# Editing a minibinder against a bacterial toxin

The target was a bacterial toxin, possibly just one domain of it.

Target sequence: MKFRYDEAKNANLLTTRGIGFEEIILEIKNGNLIDILEHHNQAKYPNQKIMQIRCLGKIYCVPYVKEMDGSLFLKTLYPSRKATKKYL

Starting binder: SIEEAARFIRRYFELLASIAQGYSARQVDKLADFLERLNIFLDDEIQEFEEMVRQGEDEGYNRAAVEILNAIIKQMDKFQDRLEEQLERMRQ

Folding the sequences together gives this model.
Amino acid sequence: MKFRYDEAKNANLLTTRGIGFEEIILEIKNGNLIDILEHHNQAKYPNQKIMQIRCLGKIYCVPYVKEMDGSLFLKTLYPSRKATKKYL
Amino acid sequence: SIEEAARFIRRYFELLASIAQGYSARQVDKLADFLERLNIFLDDEIQEFEEMVRQGEDEGYNRAAVEILNAIIKQMDKFQDRLEEQLERMRQ
């Protein structure tokens, strides 16, 4: 499974949230993908799904687009209180 | 300036954290839920400004919006962490 992301966005996430896409990718490869959801905003993001990933004691939501070559393009990430309470 | 805005945002969230120390566990929990909904909304909005920057649309304005929103999200994340720590202490 191949992963891609915007380098500038990853740098911003590291600065803003203290976590970036590389840590998420590592956790996916380690078997910490918990669930896959439809995007909460289908009108604006009809082609995105959301992975829920266990990472650093929380569940992170990671919206992504599946590309034509089968790779997953990661758009952003944010922690989820709701998912953390549900699964952890 | 962006730097001045970031300092104001930080001080504002510091005040909110101080006020929240007087809240009940139920009130803190409701505030944390509200902040999560706001965080998701802002994350969606910042993506729109980022796309406009990539397309070269009004770059100065849209870059400033991205920087301000990132500053807000950074302080919201810190505040959210403080609220979770507060809830943990109150449940012990």

All structures and effects on binding here were computed, and none has been checked by experiment.

## I40R

I40R vs. the running best, still the starting binder: predicted weaker. Isoleucine on the binder's helix 2 lay against target H40 and Y78, and arginine kept that contact. Elsewhere, binder E36 lost its hydrogen bond to the target's K82 backbone, which may explain the drop. The edit was set aside.

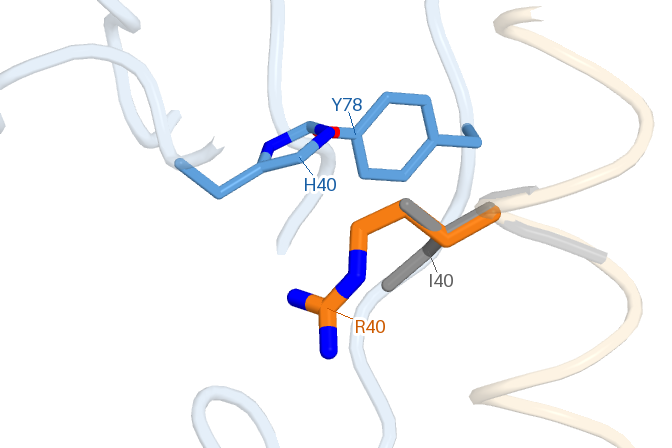
I40R beside target H40 and Y78, with the old side chain gray, the new one orange and target residues blue. Dashes in these pictures mark polar contacts in a single prediction; the text follows the consensus of the predictions, so the two can differ.

## E36D

Introducing E36D increased the binder's predicted affinity. Like glutamate, this helix 2 aspartate sat against target S80 and R81 and hydrogen-bonded to the backbone of R81 and K82. A shorter side chain may make those bonds with less flexibility to give up. That would have to outweigh some losses, since binder D44 left target Y45 and binder E45 lost its salt bridge to target K44. This variant became the running best.

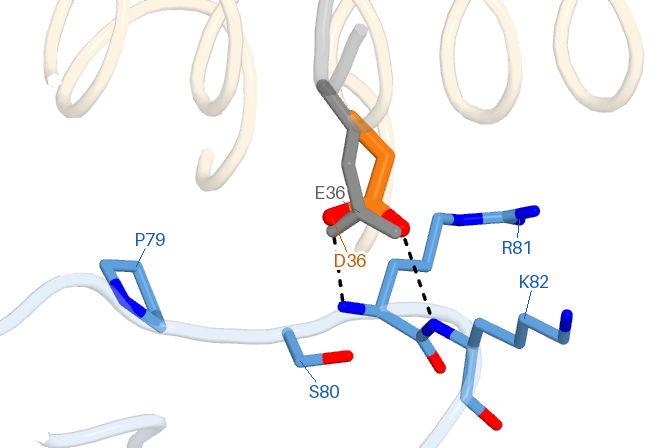
E36D with target P79, S80, R81 and K82.

## D43N and D44F

Versus the running best, the D43N/D44F variant was probably a far weaker binder. On helix 2, asparagine reduced the salt bridge with target R17 to a hydrogen bond and let go of target T76. Phenylalanine rested against target H39 and H40 but could not reproduce aspartate's hydrogen bond to H40. Contacts around target R81 also rearranged. Either edit could have been responsible, and neither was kept.

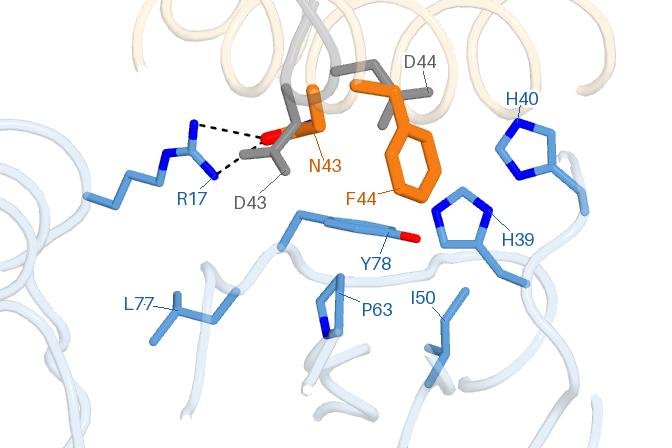
D43N and D44F amid target residues including R17, H39, H40 and Y78.

## D29E and D44L

If tested, D29E with D44L would be expected to finish far behind the running best. Glutamate on helix 2 preserved the salt bridges to target R81 and K85. Leucine touched target H40 and Y45, but the hydrogen bond to H40 was gone, as was binder D36's bond to the target's K82 backbone. I suspect the leucine, although the pairing prevented a firm assignment. Both were dropped.

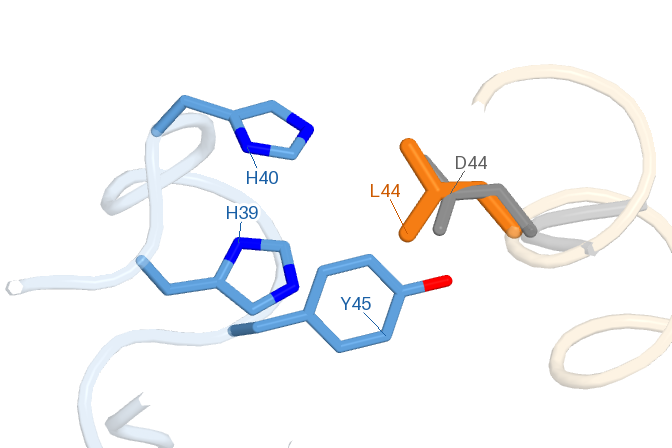
D44L with target H39, H40 and Y45.

## Q80L

The thing to know about Q80L is that it weakened the modeled interaction. This helix 3 glutamine only grazed target R81, and leucine found no lasting partner. So small a change in contacts did not explain the result. Glutamine stayed.

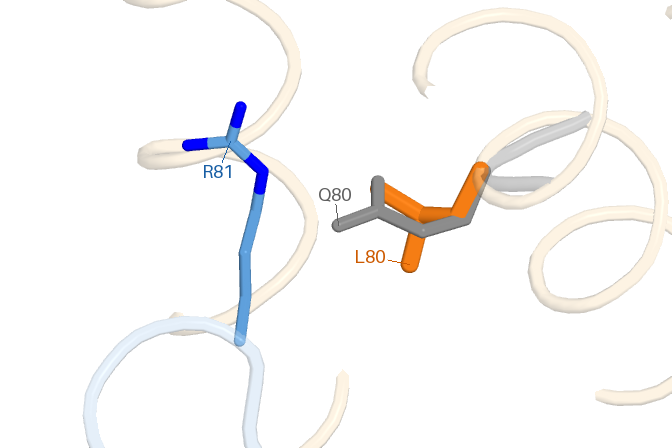
Q80L near target R81.

## I40R and E48D

I40R plus E48D vs. the running best: predicted about equivalent. Arginine again took over isoleucine's contacts with target H40 and Y78. Further along helix 2, aspartate retained the salt bridge to target K44 but lost glutamate's hydrogen bond to target Y45. Binder D44 and Q47 picked up contacts with that tyrosine, perhaps compensating. The pair was not adopted.

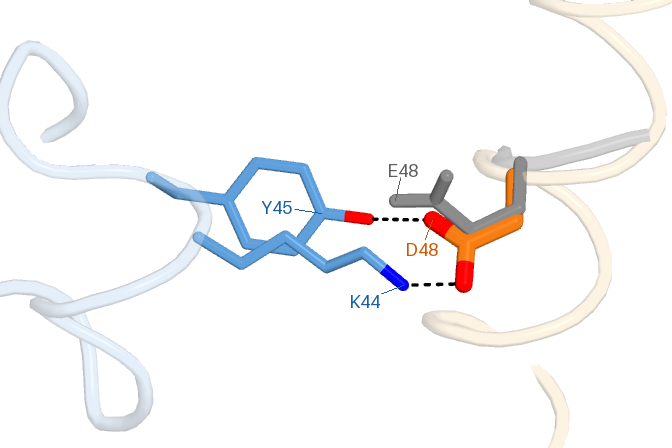
E48D with target K44 and Y45.

## I40R and D43T

Introducing I40R and D43T together raised the predicted affinity. Threonine replaced the salt bridge to target R17 with a hydrogen bond and stayed against target T76 and Y78, while arginine remained beside target H40 and Y78. Backbone hydrogen bonds appeared between binder D29 and target R81, and between binder D44 and target Y45. Binder Q47 moved from target T76 to Y45.

Threonine offers a hydroxyl and a methyl group, which may suit this partly polar, partly aromatic patch. Arginine had not helped in earlier variants, but D43T was never tried alone, so the credit belonged to the pair. Both joined E36D in the running best.

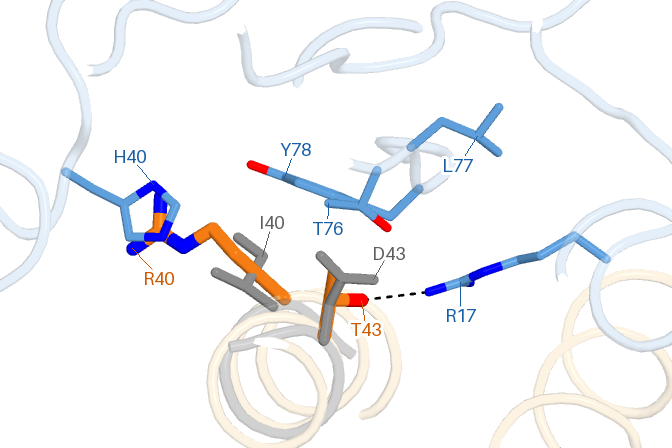
I40R and D43T with target R17, H40, T76, L77 and Y78.

## N70Q and E84D

Against the running best, the N70Q/E84D variant was probably about as good a binder. Both edits were on helix 3. Asparagine had hydrogen-bonded to target N12 and leaned on T16, whereas the longer glutamine hardly reached either, though binder I73 gained contact with T16. The shorter acid at position 84 still paired with target R81. Neither edit was carried forward.

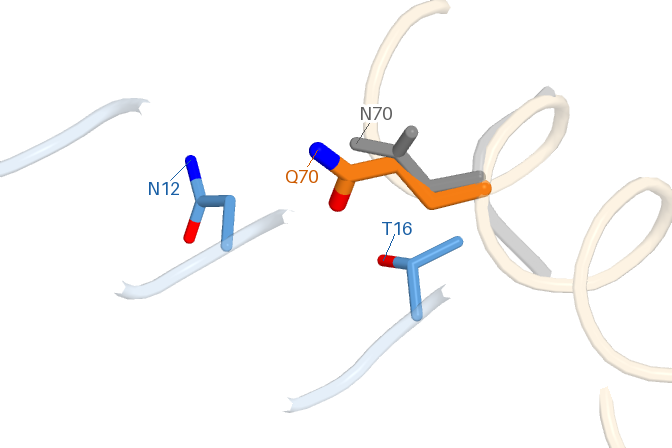
N70Q beside target N12 and T16.

## D33E

In a test, D33E should come out roughly level with the running best. Aspartate on helix 2 formed salt bridges with target R81 and K85, while glutamate merely brushed R81. Other binder acids also served this basic patch, which may have cushioned the loss. Aspartate was retained.

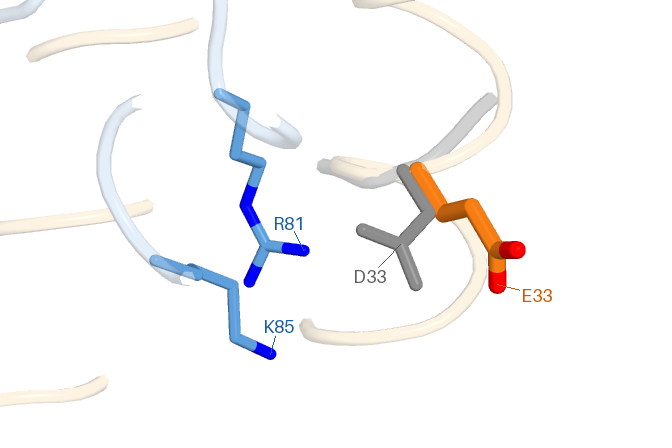
D33E with target R81 and K85.

## D81S

The main point about D81S is that it left the predicted interaction essentially alone. The short, neutral serine on helix 3 gave up the salt bridge to target K58. That bridge apparently contributed little, as is common when water competes for the charges. The running best stood.

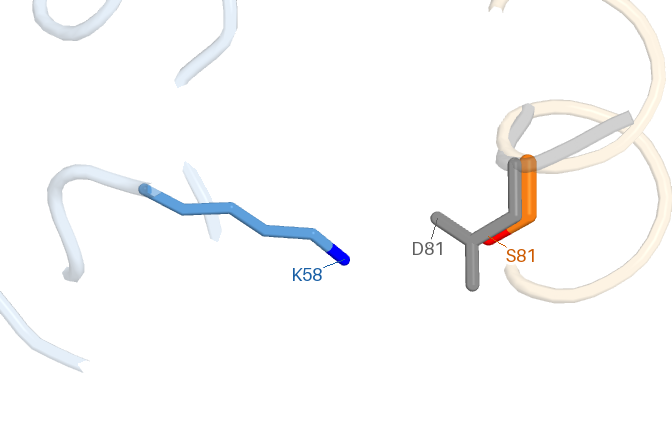
D81S near target K58.

## N39H and D44Y

N39H plus D44Y vs. the running best: predicted far weaker. The binder adopted a different pose. Histidine on helix 2 lost asparagine's hydrogen bond to target R17 and only skimmed target R81. Tyrosine had no stable contact, where aspartate had bonded to target H40 and Y45. The larger rings may not have fitted the original arrangement, but their effects could not be separated. Both were discarded.

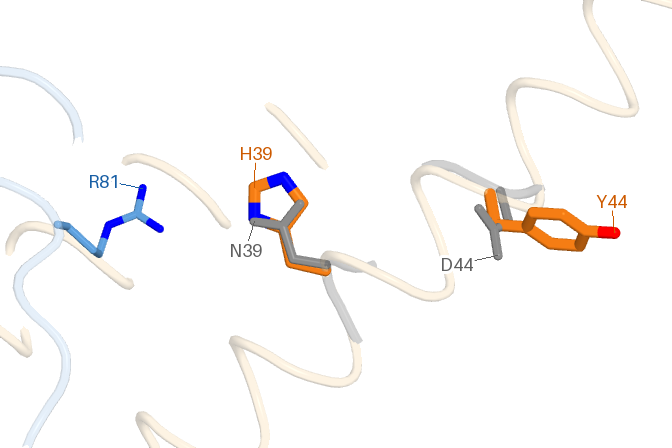
N39H and D44Y with target R81, showing the old binder laid onto the new pose.

## Q47E

Introducing Q47E left the computed affinity about unchanged. Glutamine on helix 2 had rested against target Y45. Glutamate instead formed a salt bridge with target K9 and touched T76, while binder D44 lost its backbone hydrogen bond to target Y45. The gains and losses may have canceled, and the edit was not kept.

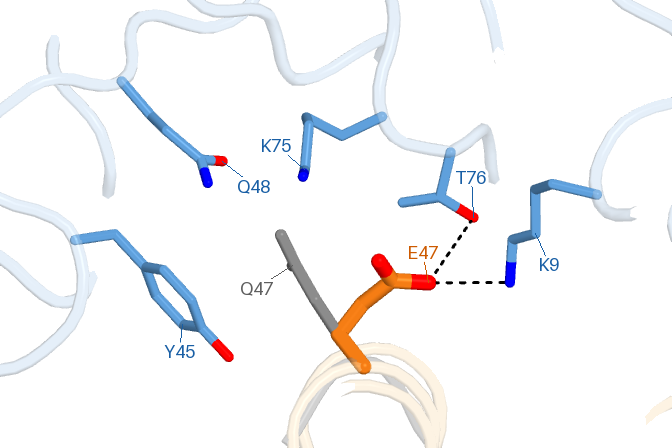
Q47E among target K9, Y45, Q48, K75 and T76.

## A32R and R40Q

Compared with the running best, the A32R/R40Q variant was probably much the weaker binder. On helix 2, the small alanine had tucked against target R81. Arginine kept that contact but put positive charge near target K85, and binder D29 and D33 lost their salt bridges to R81. Glutamine at position 40 actually added hydrogen bonds to target H40 and Y78. Charge repulsion was therefore a plausible cause, though not an isolated one. Neither edit survived.

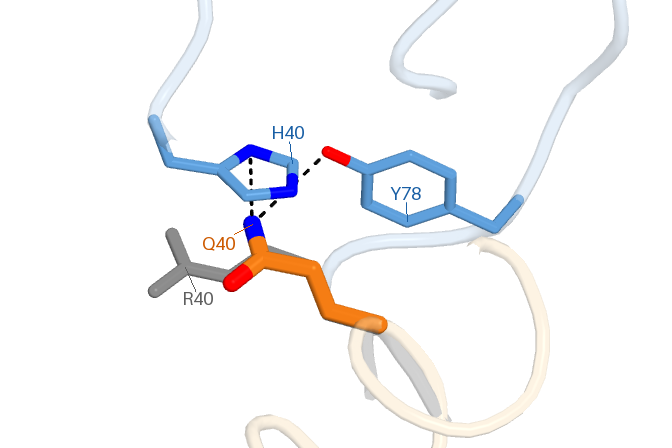
R40Q with target H40 and Y78.

## E50Q

If E50Q were tested, it should fall behind the running best. Removing this helix 2 charge turned a salt bridge with target K9 into a hydrogen bond. The binder also lost its contacts with target Y45 and a backbone hydrogen bond to target R81. Since the two side chains are similar in shape, the charge probably helped seat the helix. Glutamate stayed.

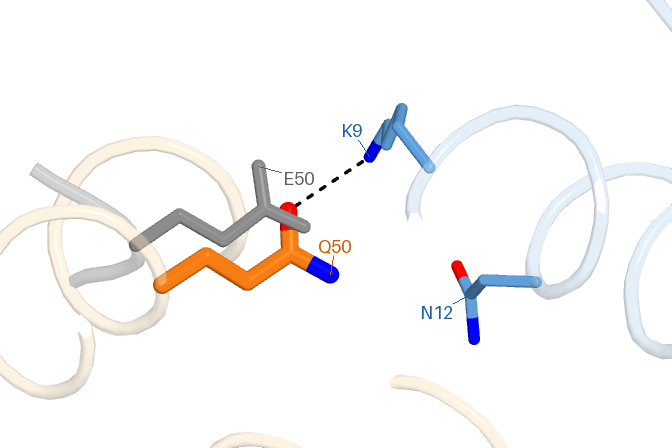
E50Q with target K9 and N12.

## D36W and R40S

What stood out about D36W with R40S was that the pair greatly weakened the predicted interaction. Tryptophan lay against target P79 and R81 but lacked the carboxylate that had hydrogen-bonded to the R81 and K82 backbone. Serine was too short to cover target H40 and Y78. Each edit removed a helix 2 interaction, so the blame could not be divided. Both were rejected.

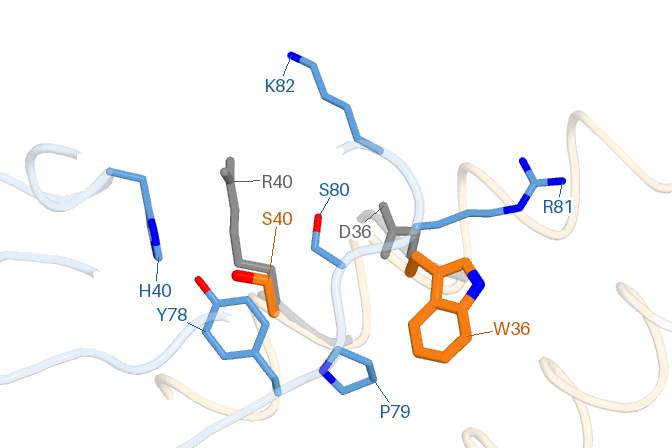
D36W and R40S with target H40, Y78, P79, S80, R81 and K82.

## N70S

N70S vs. the running best: predicted roughly equivalent. Serine on helix 3 lost the hydrogen bond to target N12 and made only faint contact there and with target T16. As with N70Q, giving up that bond seemed to cost little. Asparagine remained.

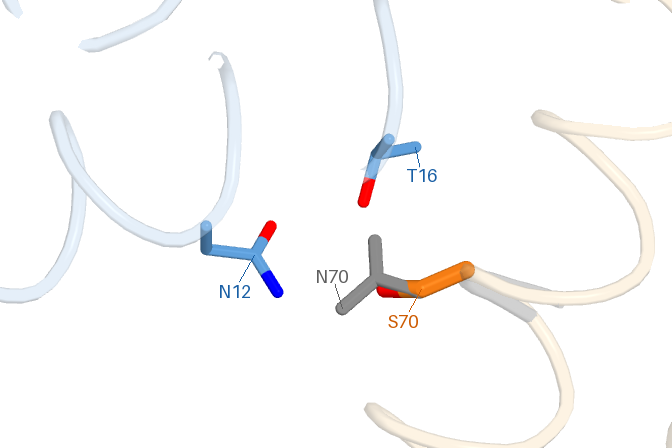
N70S beside target N12 and T16.

## What the predictions favor

The overall best carried E36D, I40R and D43T. It was predicted to bind far better than the starting design, with a confidently modeled interface.

Final binder: SIEEAARFIRRYFELLASIAQGYSARQVDKLADFLDRLNRFLTDEIQEFEEMVRQGEDEGYNRAAVEILNAIIKQMDKFQDRLEEQLERMRQ

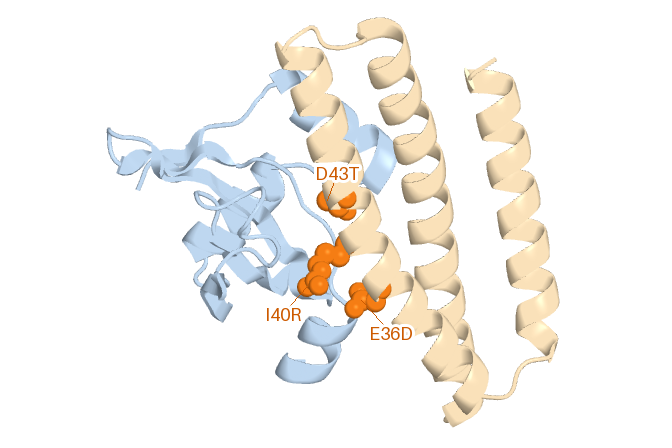
The final complex, with the target pale blue, the binder pale orange and side chains that differ from the start as orange spheres.

The binder's helix 2 carried most of the interface. The predictions favored a short acid at position 36 for the backbone of target R81 and K82, and glutamate at 50 for target K9. Arginine at 40 with threonine at 43 suited the surface formed by target R17, H40, T76 and Y78, although arginine alone did not help. Aspartate at 44, facing target H40 and Y45, looked worth keeping: every variant with a large hydrophobic residue there did far worse, albeit always with a second edit.

Around target R81 and K85, the models supported keeping binder acids and a small residue at 32. Binder positions 33, 47, 70 and 81 tolerated the polar replacements tried. The predictions argued against neutralizing binder E50 or placing leucine at 80 and, less certainly because the edits were paired, against positive charge at 32, bulky rings at 36 or 39, and a very short side chain at 40.